Designing a binder for the PhoP response regulator

The target is PhoP, the alkaline phosphatase synthesis transcriptional regulatory protein from Lentilactobacillus.

Target sequence: MRRYEKNDTPNQTAPVPGKNGDIETTGPFTIDHKQYKVSVSGRNLKLTPKEFELMQYLVGHENQVLSRDQLLQGVWGFDYSGQSRMVDIQIAHLREKIEPDPKTPKYLKTIRGFGYEFSTGDDDAE

Starting binder, and the first template: MNLSAKRFLEYMLKNNPEFREYVKENGISEELKRLARPTAYILAEEGPNMSKKEKQQLMKDFMIVYKESLQ

The predicted pose of the binder on its target:
Amino acid sequence: MRRYEKNDTPNQTAPVPGKNGDIETTGPFTIDHKQYKVSVSGRNLKLTPKEFELMQYLVGHENQVLSRDQLLQGVWGFDYSGQSRMVDIQIAHLREKIEPDPKTPKYLKTIRGFGYEFSTGDDDAE
Amino acid sequence: MNLSAKRFLEYMLKNNPEFREYVKENGISEELKRLARPTAYILAEEGPNMSKKEKQQLMKDFMIVYKESLQ
């Protein structure tokens, strides 16, 4: 009996949109973790290093409410007990760059009394 | 310059001696004006409920964020 070795068709050379090691997509956002680049609806954003780190952290905790202390620890590495406004300032800066209207945020919302939440909602892609 | 950003920077000049010395030596750059705008919105919206100490912390943290943006 002749043994027939059947390999899969050659892999597609084009990357598949979605989550993989270097490129992450959620809703209208694409995050390049290796090149430190973020785009929204195809528009490349000019982020400072800290703004990128904040965006990266927020995307990694999508749909989770994060307190100021959690964000301060996760992005700045500080053990801090809640007086710093650095998080609030950086959230406001990031909103200027990612939101259609920073005063009425669609993606990066304040959860009053608890912190902040990043969500793409109805634009969420799997 | 945005009016809220102007008011915030005037507030900083009035209330923060280190900022006054910084501006005396360096002026008010376009980057400083750009970063003042979103911070000014925080002060405008939350300021009526902020203590003096909380406002001082906001001013300190603004300078930290600004210096980080310069690398």

Everything that follows is computed, the structures and the outcomes alike: a model's prediction, not a laboratory assay, stands behind each verdict.

1. Step 1 is a single substitution, E46->W, and it is computed to be unfavorable. Position 46 lies on the binder's helix 3. In the template, E46 forms a salt bridge with the target's R85, negative charge against positive. With W46, the model no longer settles on a reliable placement, so there are no new contacts to read. A likely reason is that tryptophan is both neutral and much bulkier than glutamate, so it cannot keep the charge pairing and may not fit the same space. The template stays as it is.

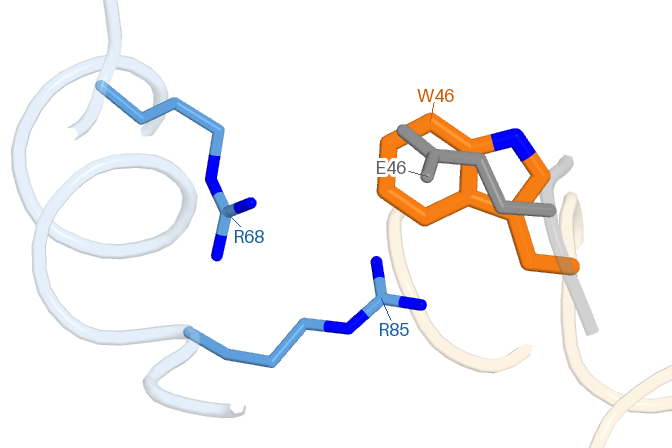
Close-up of E46->W near target residues R68 and R85, with the old side chain in gray, the new one in orange and the target in blue. Only one of the repeated predictions is pictured each time, with dashes for its possible hydrogen bonds; a bond that most other predictions lack is treated as absent in the text.

2. Step 2 joins two substitutions, P38->S + D61->T, and the pair is predicted to bind more weakly. P38, on helix 3, rests against the target's A92, H93 and E96. S38 still touches A92 and H93, and its side chain now hydrogen-bonds to their backbone, but the contact with E96 is gone. D61, on helix 4, hydrogen-bonds to the target's S84 and to the backbone of R85 and M86; T61 keeps none of these bonds and lies against M86 and I89 instead. Elsewhere, the binder's E31 gains a hydrogen bond to H93 and a salt bridge with K97, though it also comes near the like-charged E51. The backbone bond from L35 to H93 disappears, as does T39's contact with I89. Losing the polar contacts of D61 may matter, but the two changes arrive together and neither can be blamed alone. The template is kept.

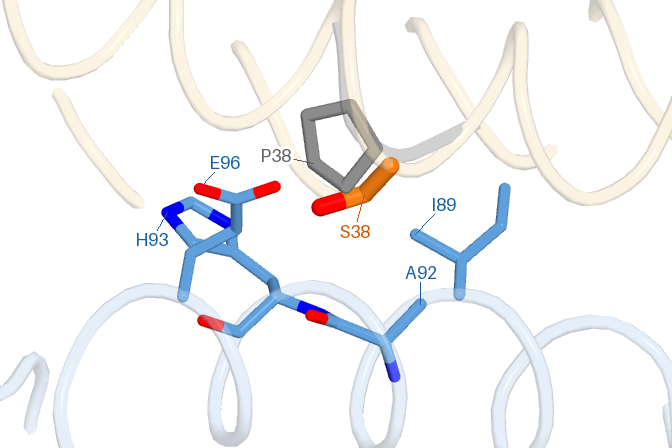
Close-up of P38->S with target residues I89, A92, H93 and E96.

3. Step 3 is R37->L, on helix 3, and this substitution is predicted to bind more tightly. In the template, R37 makes a salt bridge with the target's E96. L37 has no charge to offer and finds no lasting partner on the target. Two neighboring contacts go as well, P38 with E96 and L58 with I89. On contacts alone this looks like a loss, so the listed interactions do not explain the gain. R37->L is carried forward, and the template now has leucine at 37.

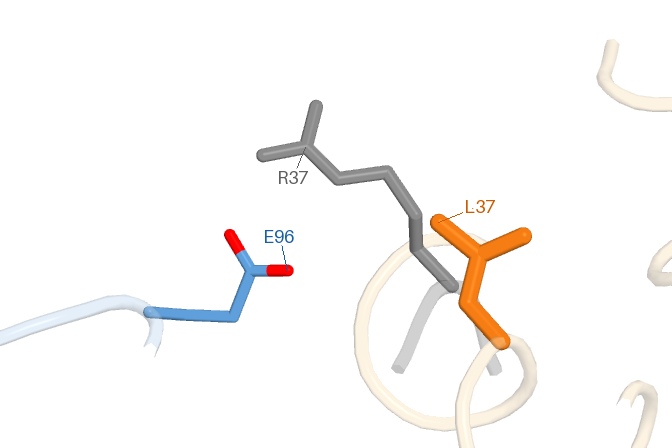
Close-up of R37->L with target residue E96.

4. Step 4 is D61->N, on helix 4, and it is computed to be strongly unfavorable. In the current template, D61 hydrogen-bonds to the target's S84 and to the backbone of R85, and it also rests against M86. Asparagine is about the same size and still polar, but it lacks the negative charge. The model gives N61 no dependable position, so the contacts cannot say why so similar a side chain fares so badly. The template does not change.

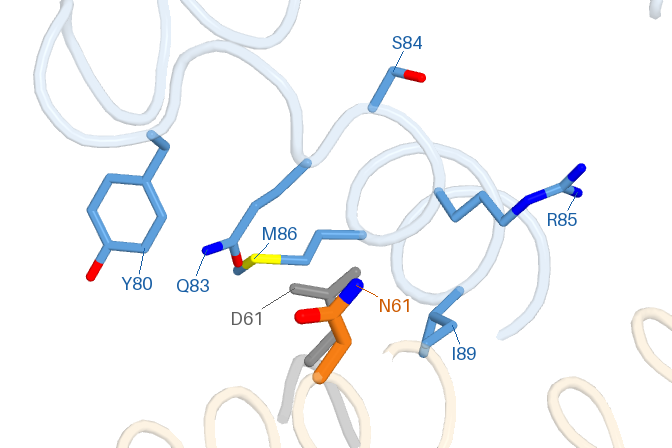
Close-up of D61->N with target residues Y80, Q83, S84, R85, M86 and I89.

5. Step 5 combines I42->T + V65->I, and together they are predicted to bind much more weakly. I42 sits on helix 3 against the target's R85 and D88, while V65 sits on helix 4 against M86. Once both are replaced, the predicted complex is too uncertain to give trustworthy contacts for either residue. Threonine is smaller and more polar than isoleucine, which plausibly weakens the contact at 42. The change at 65 only adds a little hydrophobic bulk, but its share cannot be separated. The template stays.

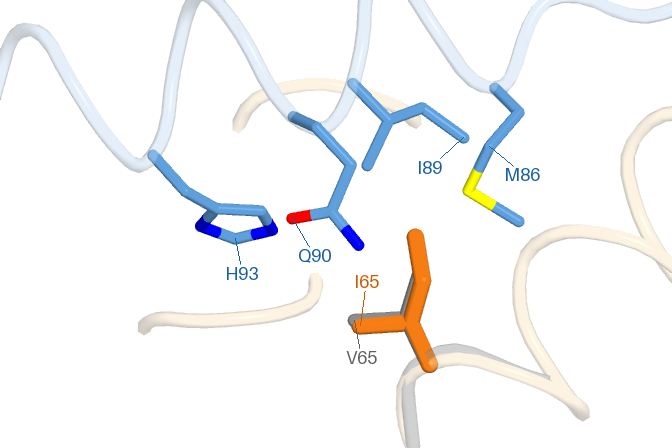
Close-up of V65->I, with the variant laid onto the earlier design's pose, near target residues M86, I89, Q90 and H93.

6. Step 6 brings in R34->S + D61->S, and the pair is computed to be favorable. On helix 3, R34 has no stable contact in the template; S34 hydrogen-bonds to the target's H93. On helix 4, D61 gives up its bonds to S84 and to the backbone of R85, while S61 hydrogen-bonds to Q83 and lies against R85 and M86. The binder also shifts a little on the surface. Q57 gains a hydrogen bond to Q83, K60 comes to rest on Q83, L58 reaches I89, and E54 lets go of Q83. Small polar side chains may suit this adjusted pose, though the benefit belongs to the pair. Both substitutions enter the template.

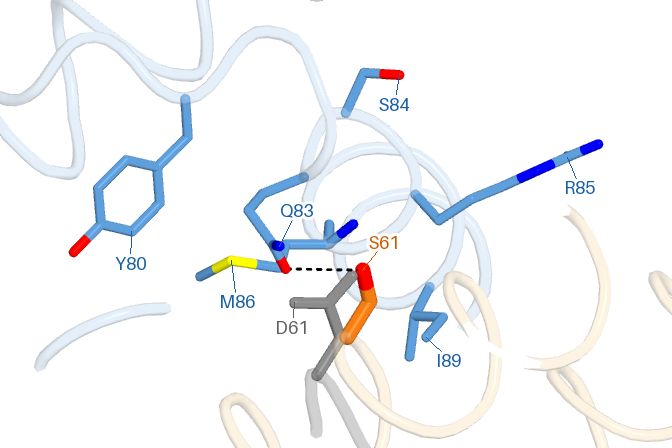
Close-up of D61->S with target residues Y80, Q83, S84, R85, M86 and I89.

7. Step 7 is I42->A + I64->L, and the combination is predicted to bind much more weakly. I42 now sits against the target's D88 and I89, and I64, on helix 4, against M86. With A42 and L64 in place, no trustworthy pose emerges. Alanine has far less hydrophobic surface than isoleucine, so a lost contact at 42 is a reasonable suspicion. I64->L merely rearranges a side chain of the same size, yet it is not tested alone here. The template is unchanged.

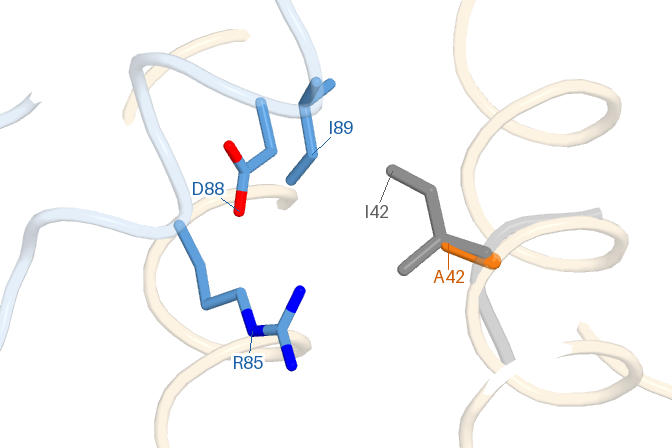
Close-up of I42->A, with the variant laid onto the earlier design's pose, near target residues R85, D88 and I89.

8. Step 8 pairs S34->L + E45->K, both on helix 3, and is computed to be strongly unfavorable. S34 hydrogen-bonds to the target's H93. L34, whose side chain cannot hydrogen-bond, only grazes R85, and the whole binder is placed differently. Position 45 has no lasting target contact before or after. The lost polar contact at 34 may contribute, but the charge reversal at 45 comes with it, so the cause stays open. The template holds.

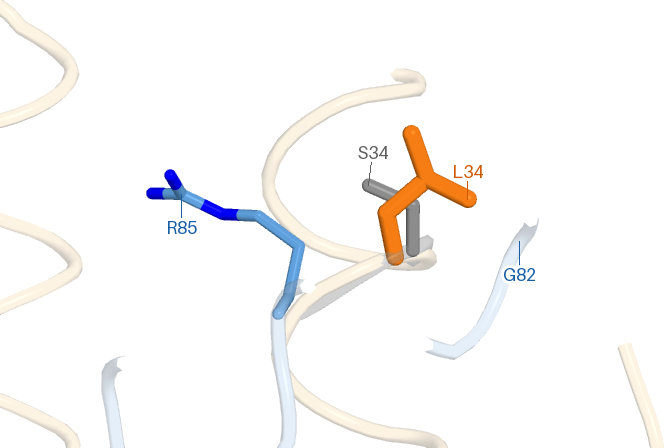
Close-up of S34->L, with the old binder laid onto the new pose, near target residues G82 and R85.

9. Step 9 is P38->Q, and on its own this substitution is predicted to bind much more weakly. In the template, P38 rests on the target's A92 and H93. Q38 ends up somewhere else entirely: it lies against Q83, R85 and M86, and its side chain hydrogen-bonds to the backbone of R85 and M86. The binder as a whole takes a different pose. Glutamine is longer and more polar than proline, which may disfavor the old arrangement. More contacts at one residue clearly do not guarantee a better prediction. The template is retained.

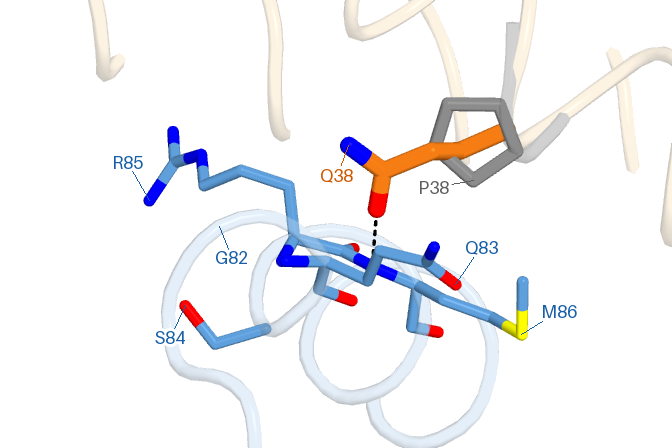
Close-up of P38->Q, with the old binder laid onto the new pose, near target residues G82, Q83, S84, R85 and M86.

10. Step 10 is L58->M, on helix 4, and it is computed to be neutral, with no real change in predicted binding. L58 lies against the target's R85 and I89, whereas M58 lies against H93 in a different overall pose. Both side chains are hydrophobic and of similar size, which may be why the swap costs so little. With no gain, the template keeps L58.

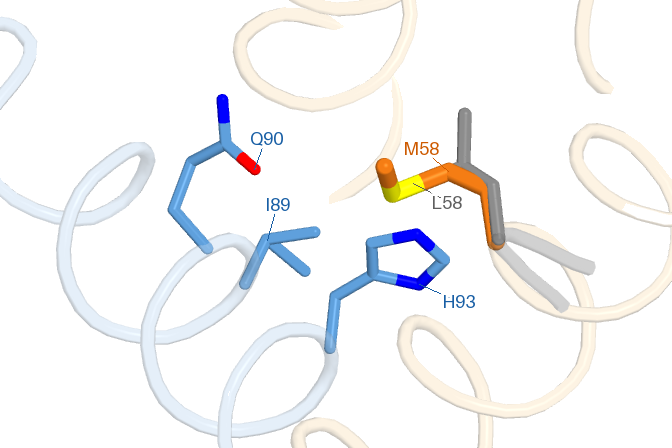
Close-up of L58->M, with the old binder laid onto the new pose, near target residues I89, Q90 and H93.

11. Step 11 joins L35->Y + L37->R on helix 3, and the pair is predicted to bind more tightly. L35 rests against the target's H93; Y35 keeps that contact and adds a hydrogen bond to Q90, something a leucine side chain cannot do. L37 has no stable partner, while R37 restores the salt bridge with E96. Both new contacts are chemically sensible, and they may account for the gain together. Arginine at 37 was replaced to advantage in step 3, so its value seems to depend on the surroundings. Both substitutions join the template.

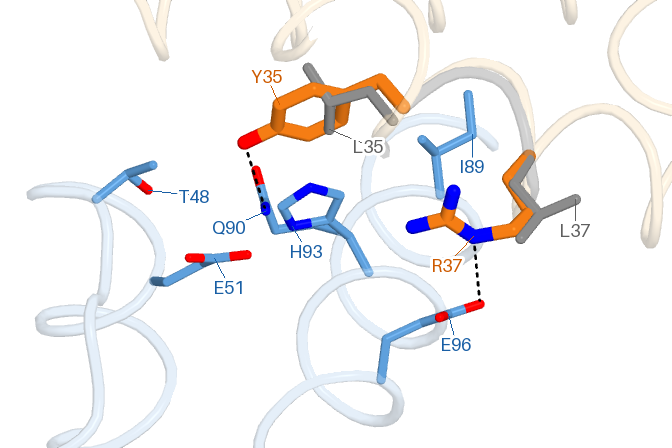
Close-up of L35->Y and L37->R with target residues T48, E51, I89, Q90, H93 and E96.

12. Step 12 is E31->L + P38->D, again on helix 3, and it is computed to be strongly unfavorable. E31 makes only a slight contact with the target's T48, and P38 lies against A92. After the change, neither residue has a position the model can vouch for. Aspartate puts a charge where proline makes a nonpolar contact, which may hurt, but E31->L is present too and the two effects cannot be split. The template remains.

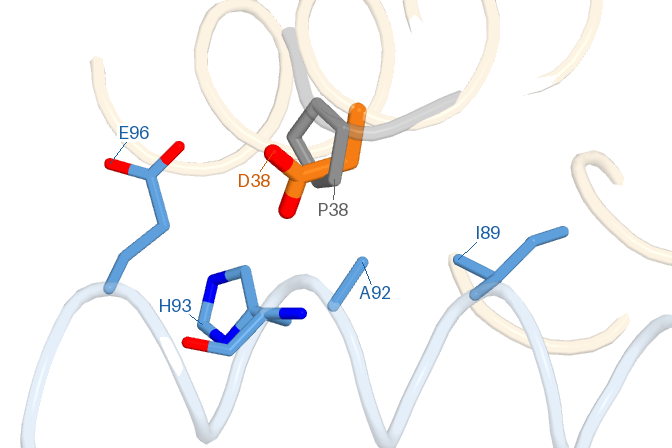
Close-up of P38->D, with the variant laid onto the earlier design's pose, near target residues I89, A92, H93 and E96.

13. Step 13 is Y41->E + K60->L, and the pair is predicted to bind about as tightly as the template. Y41, on helix 3, has no lasting contact, and E41 makes a faint one with the target's oppositely charged K103. K60, on helix 4, rests on Q83, and L60 only brushes it. These are small changes in already modest contacts, consistent with a flat result. The template is not replaced.

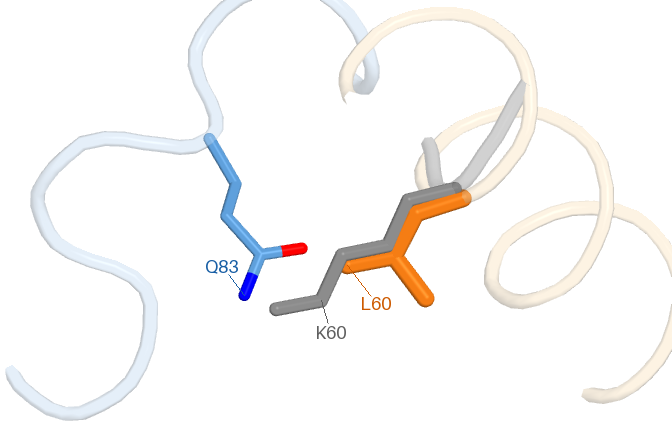
Close-up of K60->L with target residue Q83.

14. Step 14 is S34->Q + S61->N, and it is computed to be strongly unfavorable. S34 loses its hydrogen bond to the target's H93, since Q34 finds no stable partner. S61 lies against R85 and M86, while N61 just grazes Q83 and R85. The pose shifts, and with it go R37's salt bridge to E96 and I64's contact with Y80. Both new side chains are larger than serine, so crowding is a plausible cause, though the pair cannot be divided. The template stands.

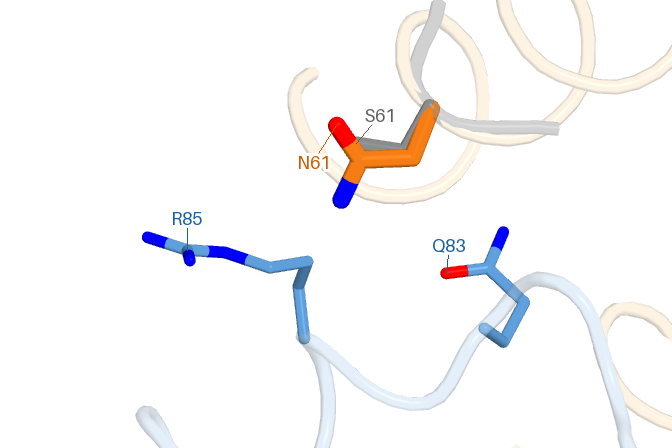
Close-up of S61->N, with the old binder laid onto the new pose, near target residues Q83 and R85.

15. Step 15 is I42->K, alone, and it is predicted to bind much more weakly. I42 rests against the target's D88. Lysine might be expected to welcome an acidic neighbor, yet the model finds no dependable pose for K42. The likely reading is that this position needs isoleucine's hydrophobic bulk more than it needs a charge. The template does not move.

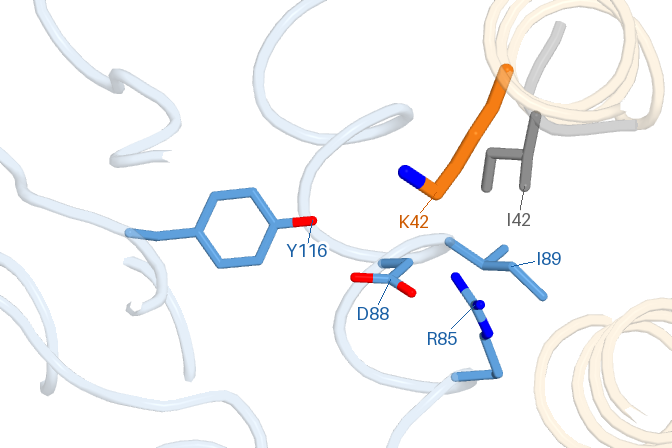
Close-up of I42->K with target residues R85, D88, I89 and Y116.

16. Step 16 is Y41->S + E46->Y, both on helix 3, and it is computed to be neutral. Position 41 has no lasting target contact with either residue. E46 gives up its salt bridge with the target's R85, and Y46 keeps only a light touch there. Losing that charge pairing is therefore not ruinous in this context, although an effect from Y41->S could be hiding part of the cost. The template keeps Y41 and E46.

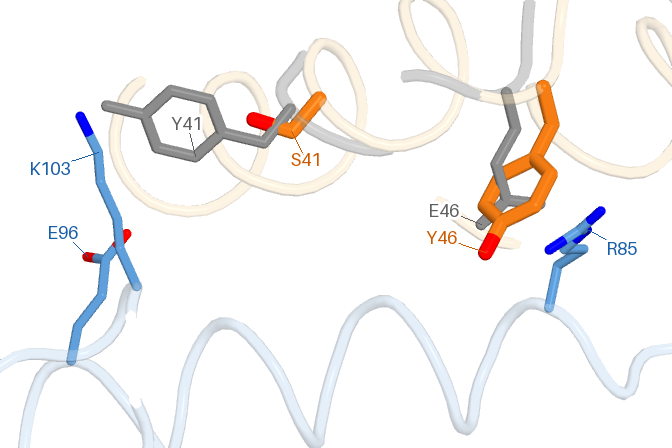
Close-up of E46->Y and Y41->S with target residues R85, E96 and K103.

The best design overall is the template set at step 11. Compared with the starting binder it carries R34->S, L35->Y and D61->S, with arginine back at 37, and it is predicted to bind far more tightly than the start.

Final binder: MNLSAKRFLEYMLKNNPEFREYVKENGISEELKSYARPTAYILAEEGPNMSKKEKQQLMKSFMIVYKESLQ

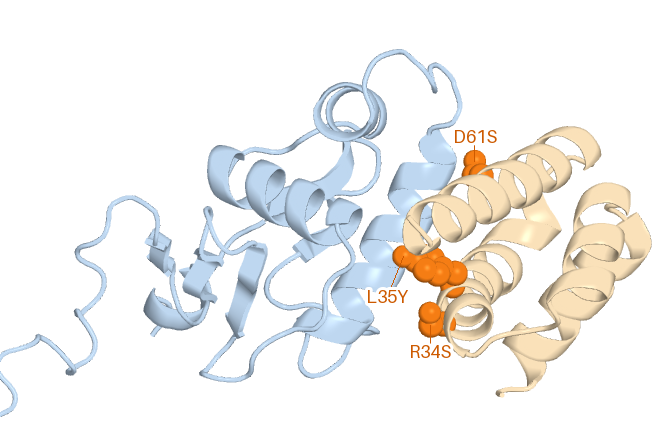
The whole final complex, with the target in pale blue, the binder in pale orange and the side chains that differ from the start shown as orange spheres.

What does this target want from a binder? The predictions favor two helices, 3 and 4, lying against the target around R85 to E96, with Q83 and W76 also in reach. Position 42 gives the clearest lesson: keep isoleucine. Threonine, alanine and lysine all do much worse, and lysine does so alone. Position 38 favors proline; glutamine alone is strongly unfavorable, and serine and aspartate also lose, though in company.

Positions 34 and 61 appear to want small, polar serine, near H93 and near Q83, R85 and M86. That gain comes from the pair. Avoid asparagine at 61, which fails alone in one template and in company in another; leucine and glutamine at 34 also lose, each with a partner.

At 35, tyrosine can meet both H93 and Q90, and at 37, arginine can pair with E96. They are favored together, but leucine at 37 helped in an earlier template, so that salt bridge is useful rather than essential. At 46, an acid suits R85 and tryptophan is best avoided, while tyrosine is tolerated alongside Y41->S. Position 58 accepts leucine or methionine, and 41 and 60 look forgiving. The broader advice is to protect the hydrophobic contact at 42 and the proline at 38, place polar groups where the target can answer them, and not judge a substitution by its number of contacts alone.